Designing a minibinder against an archaeal acetyltransferase

Our target is ribosomal protein S18-alanine N-acetyltransferase from Euryarchaeota: MIDGDIVIRRAKKADVCEIAVIENQVFKDPWGESGFVDALFYYPGTFFVAEKNGHIVGFVTAGIEDTGSCVYGHIMNLAVIPECRNSGIGAKLLQRIEYECLVMGVDGVSLEVRVSNIDAQNFYLNRNYSQVFVIGNYYKDGEDAILMMKWFEQDD

We start from this 63-residue minibinder: MMRPGETEEEFLERRARAQMKTIEDALENVPLSPMTREVFQYRLNLLKTMPPEEYFRRFGGRQ

The two are predicted to dock like this:
């Protein structure tokens, strides 16, 4: 039974408890609630949830970094509950972050994924992100990350 | 992973040093585009100048 449409909206403080539950389901080394409170405080314009039937089923957090020469979005967390995977929710969350970055005049988006997480790697590859580099010992368990980037205007 | 007897501060410093080394190697050996090189240089500078706890709070993604 499919009882409602997916709504992508800005996260709010009341969502933090549900977001933290999803974070703990999905990631090996989850943020605590304080990390999400900080993200709401520092980067409210790039923190979204996917809502279905009054419940949070996914979320995305990103920050904005300014090197002095370019400005880029940095996706820290993108998660969808297992029951809702492969239904386009992750793509909608990613599209919303990219749209907000474009509206802000940001040059591109960067993120890291575990080298073991082939599904996430393919998800971003299929959406025009490039695998750039492996960062050693990125995660607390010692796993390496693949740094991936998408520049909105082509960069030679 | 934290080692026996290692404090949290020591662990964060060791992680930061490992990441600095891999970024330094990339800047030297990988044919990076200009914008990508700028991002790596920016991250490296922050790793060198920022307390590790603050760095990982800001850049500690979970994917």
């Amino acid at each position: 039974m499919i009882d409602g449409d997916i709504v992508i909206r800005r996260a709010k403080k009341a969502d933090v408890c549900e977001i933290a539950v999803i974070e703990n389901q999905v990631f090996k080394d989850p943020w605590g609630e304080s990390g999400f409170v900080d993200a709401l405080f520092y980067y409210p314009g790039t923190f979204f949830v996917a809502e279905k039937n009054g419940h949070i089923v996914g979320f995305v957090t990103a920050g904005i970094e300014d090197t002095g020469s370019c400005v880029y979005g940095h996706i820290m967390n993108l998660a969808v509950i297992p029951e809702c995977r492969n239904s386009g929710i992750g793509a909608k969350l990613l599209q919303r972050i990219e749209y907000e970055c474009l509206v802000m005049g940001v040059d591109g988006v960067s993120l890291e994924v575990r080298v073991s997480n082939i599904d996430a790697q393919n998800f971003y590859l299929n959406r025009n992100y490039s695998q750039v580099f492996v960062i050693g010992n990125y995660y607390k368990d010692g796993e390496d990350a693949i740094l991936m980037m998408k520049w909105f205007e082509q960069d030679d | 992973m934290m080692r026996p007897g290692e404090t949290e501060e020591e662990f964060l410093e060791r992680r930061a040093r490992a990441q600095m080394k891999t970024i330094e190697d990339a800047l030297e050996n990988v044919p990076l585009s200009p914008m990508t090189r700028e991002v790596f240089q920016y991250r490296l500078n922050l790793l060198k100048t920022m307390p590790p706890e603050e760095y990982f709070r800001r850049f500690g993604g979970r994917q």

The site has a hydrophobic face, formed by the target's F133, L147, M149 and W151, which meets binder helices 1 and 2. The binder's tail, residues 61 to 63, lies in a more polar pocket around the target's M76, N77, E112 and Y124. Every structure and outcome here is computed, and none is measured. Each variant is compared with the working design, the best so far.

1. If I had to sum up the prediction for I23V+Q63R in a word, it'd be worse. Binder position 23 hardly reaches the target either way. Q63 hydrogen-bonds to the target's Y124 and R114 backbone, and arginine trades these for a bond to the target's L78 backbone. The neighboring binder R62 also loses its backbone bonds, so the longer, charged residue may unsettle the tail.

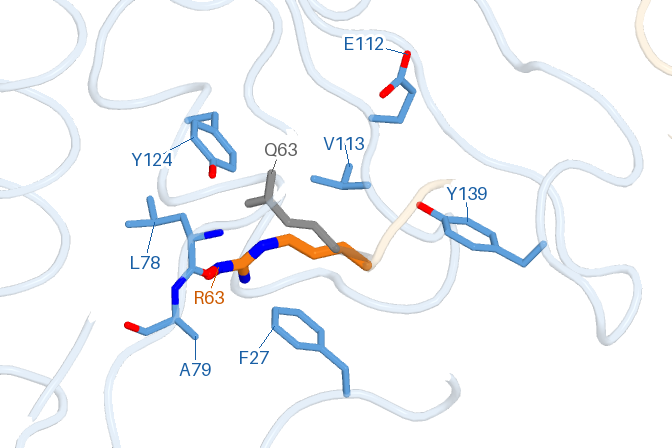
Q63R near target F27, L78 and Y124, with the old side chain gray, the new one orange and target residues blue. Only one of the repeated predictions is pictured each time, with dashes for its possible hydrogen bonds; the text counts only contacts that most of the models share.

2. The modeled complex suggests that A18P+E38V+R58M+R62E leaves binding about the same. Binder E62 gains a salt bridge to the target's R114 but sits near the like-charged target D29. Binder M58 gives up a salt bridge to target E65, and V38 a hydrogen bond to target S69. Gains and losses may cancel, and the working design stays.

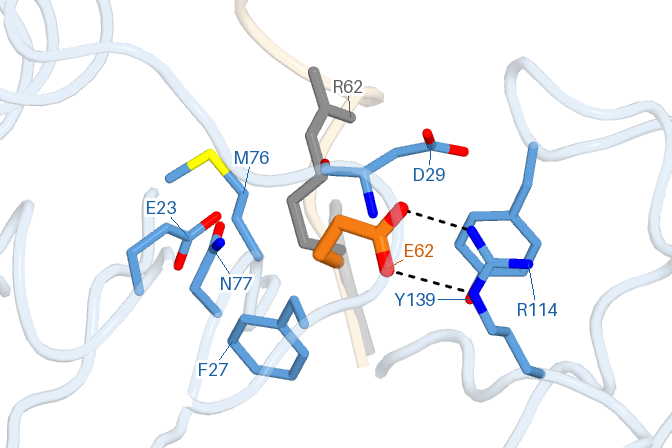
R62E among target F27, D29, R114 and Y139.

3. The predicted effect of G61L+Q63I on binding is neutral. Binder L61 leans against the target's Y138, where glycine made a backbone hydrogen bond. I63 abandons glutamine's contacts for a backbone bond to target K140. Either leucine compensates, or the original glutamine contributes less than its contacts suggest.

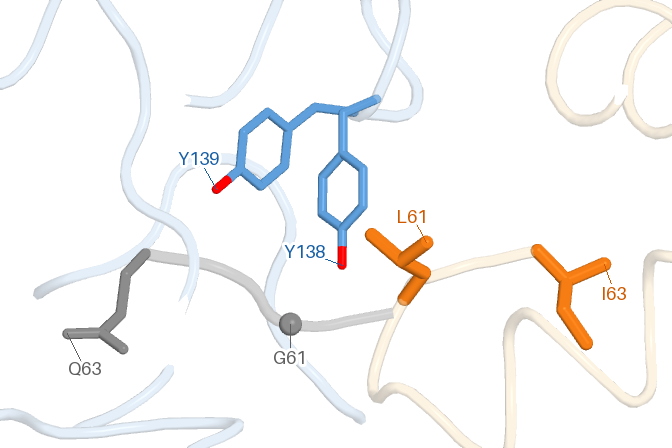
G61L+Q63I near target Y138 and Y139, with the old binder laid onto the new pose.

4. Here is the call for S33D+F59W: predicted binding is down. Binder S33 hydrogen-bonds to the target's D155, and aspartate loses that bond, plausibly because the acids repel. Binder W59 keeps phenylalanine's contacts and adds the target's Y72. The lost bond is the more visible cost, though the larger ring could also contribute.

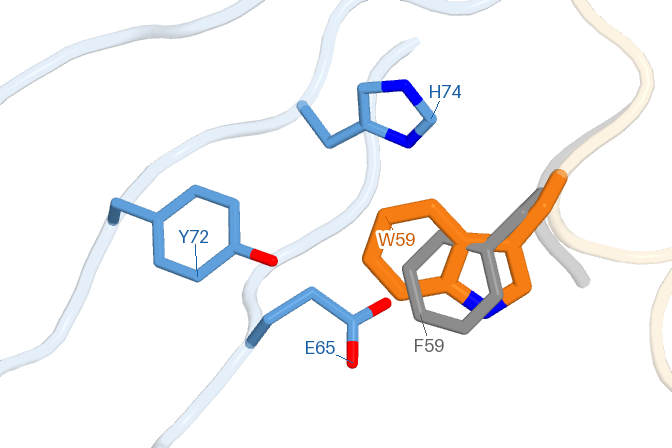
F59W beside target E65, Y72 and H74.

5. In a word, the prediction for A18N+T22S+T36S+R62N is better. Binder N62 preserves arginine's bonds to the backbone of target D29 and M76, and adds bonds to target E23 and N77. A short amide seems to suit this polar pocket. Binder N18 only grazes the target, S22 shifts from target F133 to I135, and S36 loses the bond to target W151. Position 62 is the likeliest source of the gain, but all four mutations enter the working design together.

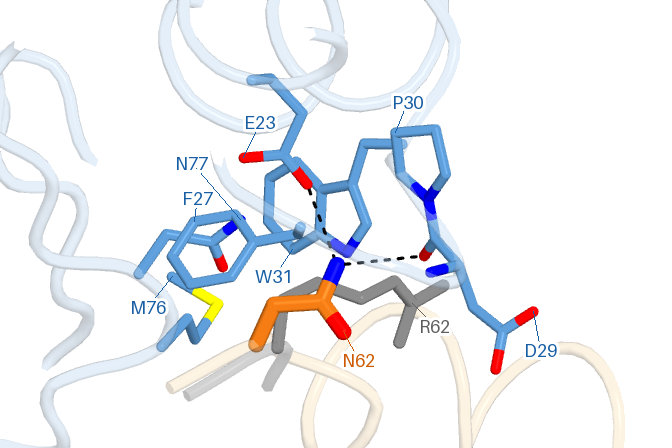
R62N among target E23, F27, D29, M76 and N77.

6. The model suggests that S36L+F40K loosens binding. Binder L36 adds contact with the target's V132 and W151. But where binder F40 spans target V132, F133, L147 and M149, lysine reaches only F133, and the binder's A26 and V30 lose hold of that ring. A charge is probably unwelcome on this greasy surface.

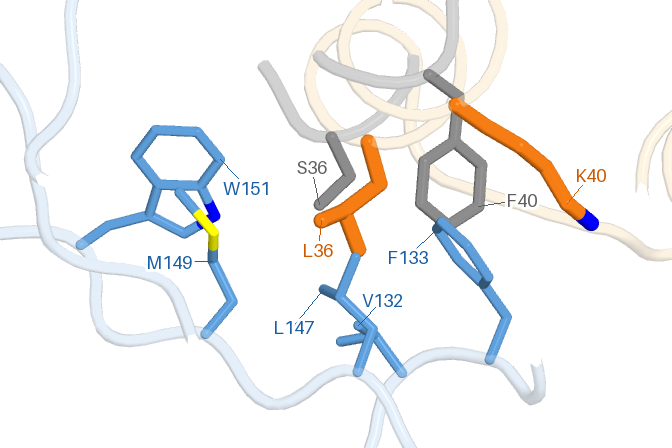
S36L+F40K against target V132, F133, L147, M149 and W151.

7. The computed effect of M35V+F40R+Y42M+F59Q is strongly negative. The variant cannot be placed reliably, so we can only read what is removed. Binder M35 rests against the target's W151, F40 covers the hydrophobic face, and Y42 and F59 flank target E65. Stripping three aromatic rings at once may leave too little to seat the binder.

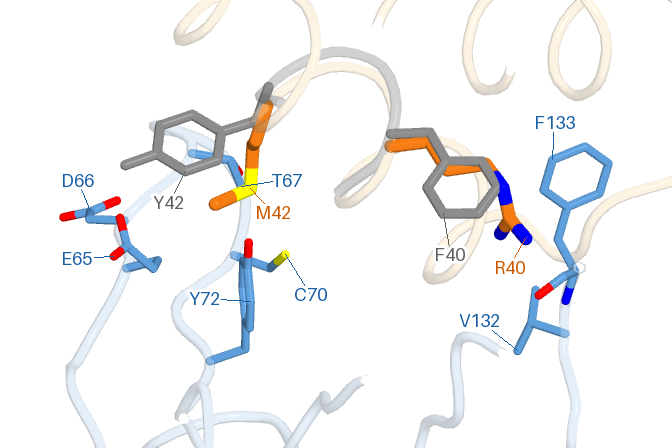
Y42M+F40R near target E65, Y72 and F133, with the variant laid onto the earlier design's pose.

8. For S22T+F40Y+Y42E+G61M, predicted binding is sharply down. Binder Y42 lies along the target's E65, D66, T67 and Y72, whereas glutamate retains only T67 and brings negative charge to an acidic stretch. That is my main suspect. Binder Y40 keeps most of phenylalanine's contacts and bonds to target E112, although burying a hydroxyl may carry a cost. Binder M61 reaches target H74 and Y138, and T22 keeps serine's contacts.

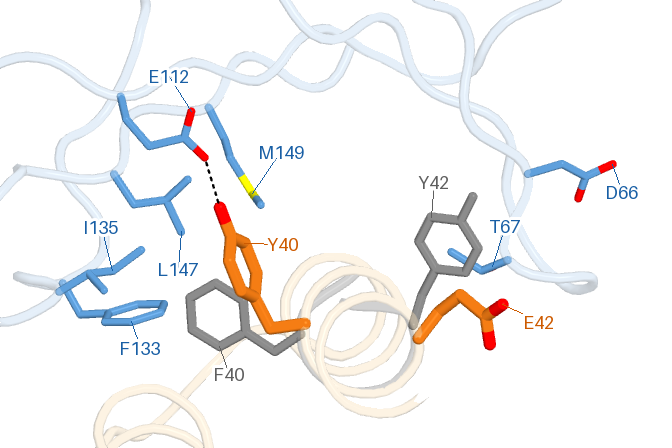
F40Y+Y42E near target D66, T67, E112, F133 and M149.

9. The one-word forecast for E38A+Q63N is better. Binder A38 gives up the hydrogen bond to the target's S69. N63, a methylene shorter than glutamine, keeps the bond to target Y124. It trades the target's R114 backbone for hydrogen bonds involving target M76, L78, E112 and Y139. The shorter amide appears to fit the pocket more closely, though removing an acid at 38 might help too. Both mutations carry forward.

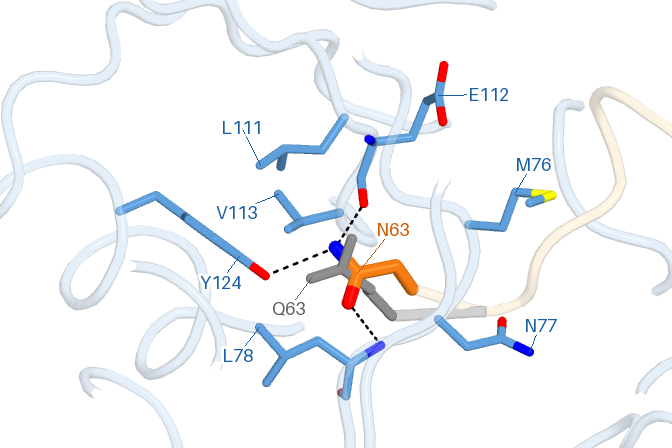
Q63N among target M76, L78, E112 and Y124.

10. As modeled, V30F+F40L makes little difference to binding. Binder position 30 touches the target's F133 with either side chain. Binder L40 keeps target L147 but lets go of F133 and M149. Staying hydrophobic may be enough here, or the larger F30 may make up the difference. We keep the working design.

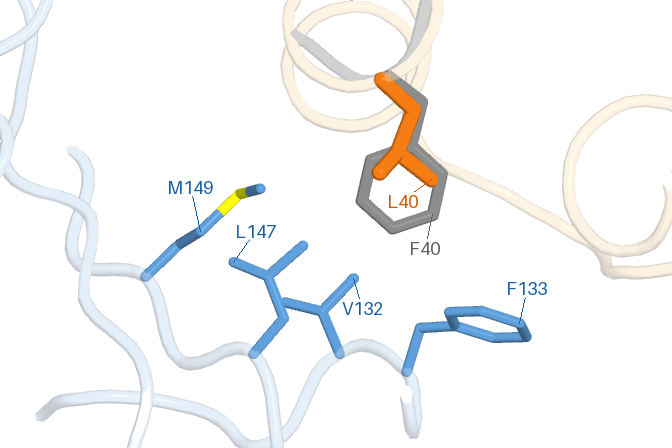
F40L beside target F133, L147 and M149.

11. The predicted effect of V39N+R58L+N62M+N63W is severely negative. No trustworthy pose emerges, so again we reason from what is lost. Binder V39 nestles among the target's Y72, M149 and W151, an unlikely home for a polar amide. Binder L58 cannot form the salt bridge to target E65. Methionine and tryptophan replace the tail's small hydrogen-bonding side chains with bulk. Any of these could contribute.

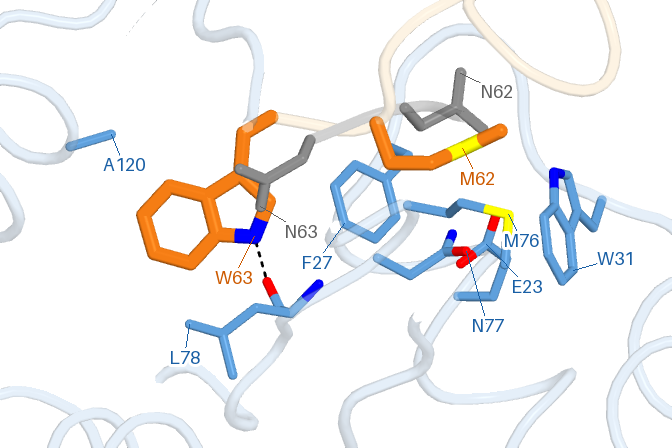
N62M+N63W near target E23, F27, M76, N77 and L78.

12. The call for Q19R+G61S is that predicted binding is up. Binder G61 only brushes the pocket, while serine's hydroxyl reaches the target's E112 and M76 backbone with little added bulk. Binder R19 adds a hydrogen bond to the target's Y138 backbone. These gains seem to outweigh the bonds that binder Y42 and R58 lose to target E65. Both mutations join the working design.

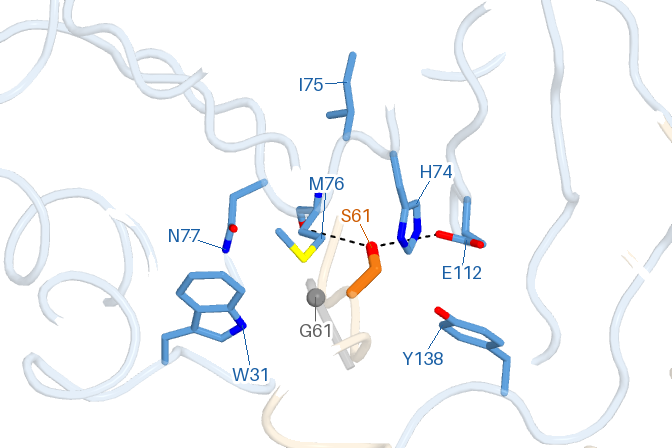
G61S among target M76, E112 and Y138.

13. Summed up in a word, the prediction for F40L+F59L is neutral. This time binder L40 holds the target's F133 and releases L147 and M149, while L59 still touches target E65. Leucine at 40 is now tolerated without F30, which suggests that hydrophobic character matters more than the ring itself.

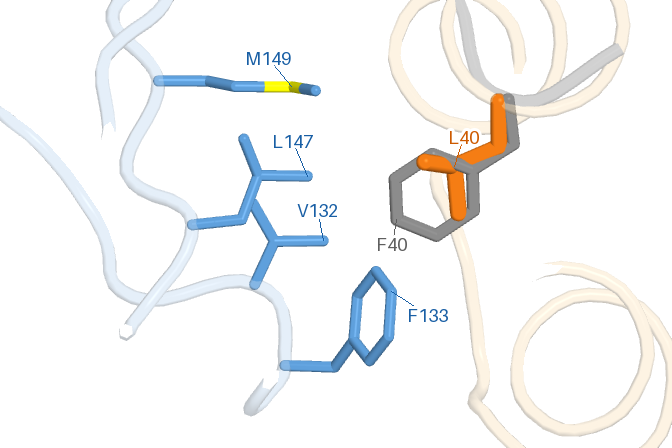
F40L near target V132, F133, L147 and M149.

14. The model indicates that R15L+R19E leaves binding roughly unchanged. Both binder arginines give up their hydrogen bonds to the target's Y138 backbone. L15 makes only glancing contact, while E19 lies against target I135 and Y138. These bonds look dispensable, hinting that serine matters more than arginine in variant 12. The arginines stay in the working design.

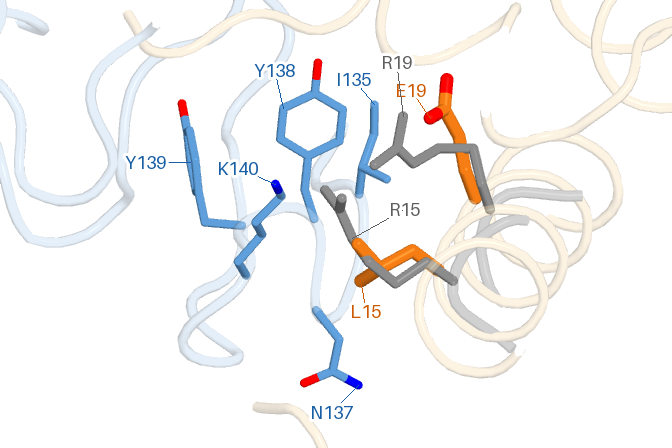
R15L+R19E beside target I135, Y138 and K140.

15. The expected effect of S36D+A38E+S61G+N62R on binding is negative. Binder D36 keeps serine's contacts, and E38 regains the bond to the target's S69. In the tail, G61 loses the side-chain bonds to target M76 and E112, and R62 those to target E23 and N77. The unchanged binder N63 also loses its bonds to target L78 and E112. I infer that the tail residues support one another.

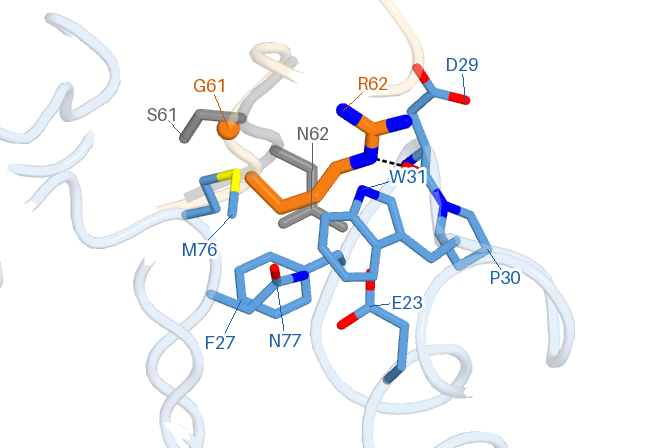
S61G+N62R among target E23, F27, W31, M76 and N77.

16. For V30A+R43H, predicted binding is flat. Binder A30 still touches the target's F133. Binder H43 keeps the hydrogen bond to target Y72 but forfeits the salt bridge to target E112, so that bridge may add little. Neither mutation is kept.

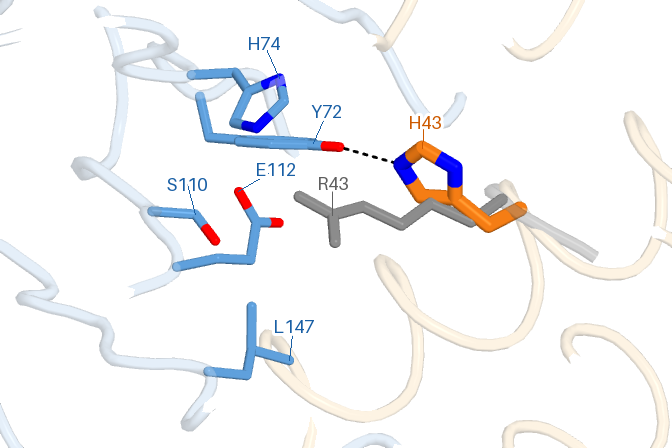
R43H near target Y72, H74 and E112.

The best design overall is variant 12, carrying A18N+Q19R+T22S+T36S+E38A+G61S+R62N+Q63N. Its modeled interface is confident, and it is predicted to bind far better than the start: MMRPGETEEEFLERRARNRMKSIEDALENVPLSPMSRAVFQYRLNLLKTMPPEEYFRRFGSNN

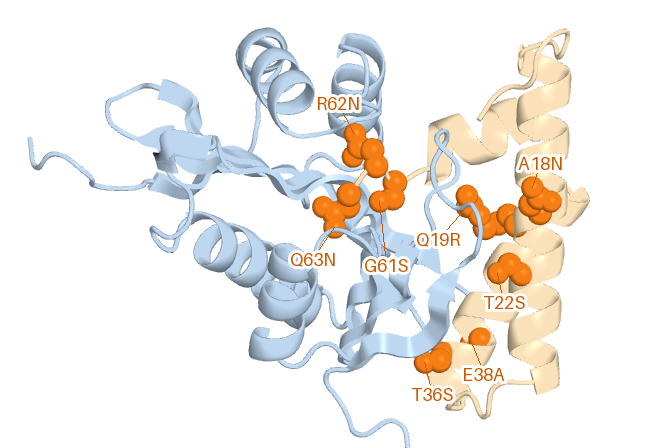
The whole final complex, with the target pale blue, the binder pale orange and the side chains that differ from the start as orange spheres.

So what does this target want? Because mutations come in groups, each assignment is an inference. The predictions favor a tail of small polar residues, S61, N62 and N63, bonded to the target's E23, N77, E112, Y124 and nearby backbone. They also favor a nonpolar face on binder helix 2, with M35, V39 and phenylalanine or leucine at 40 covering the target's hydrophobic patch. Binder Y42 is worth keeping along target E65 to T67, as is S33 beside target D155. Binder positions 15, 19, 30 and 43 look more forgiving, and 59 accepts phenylalanine or leucine.

The predictions disfavor positive charge at binder position 40, a polar residue at 39, acids at 33 or 42, and arginine or tryptophan at 63. Above all, they favor keeping the hydrophobic face covered while short side chains make the hydrogen bonds in the pocket.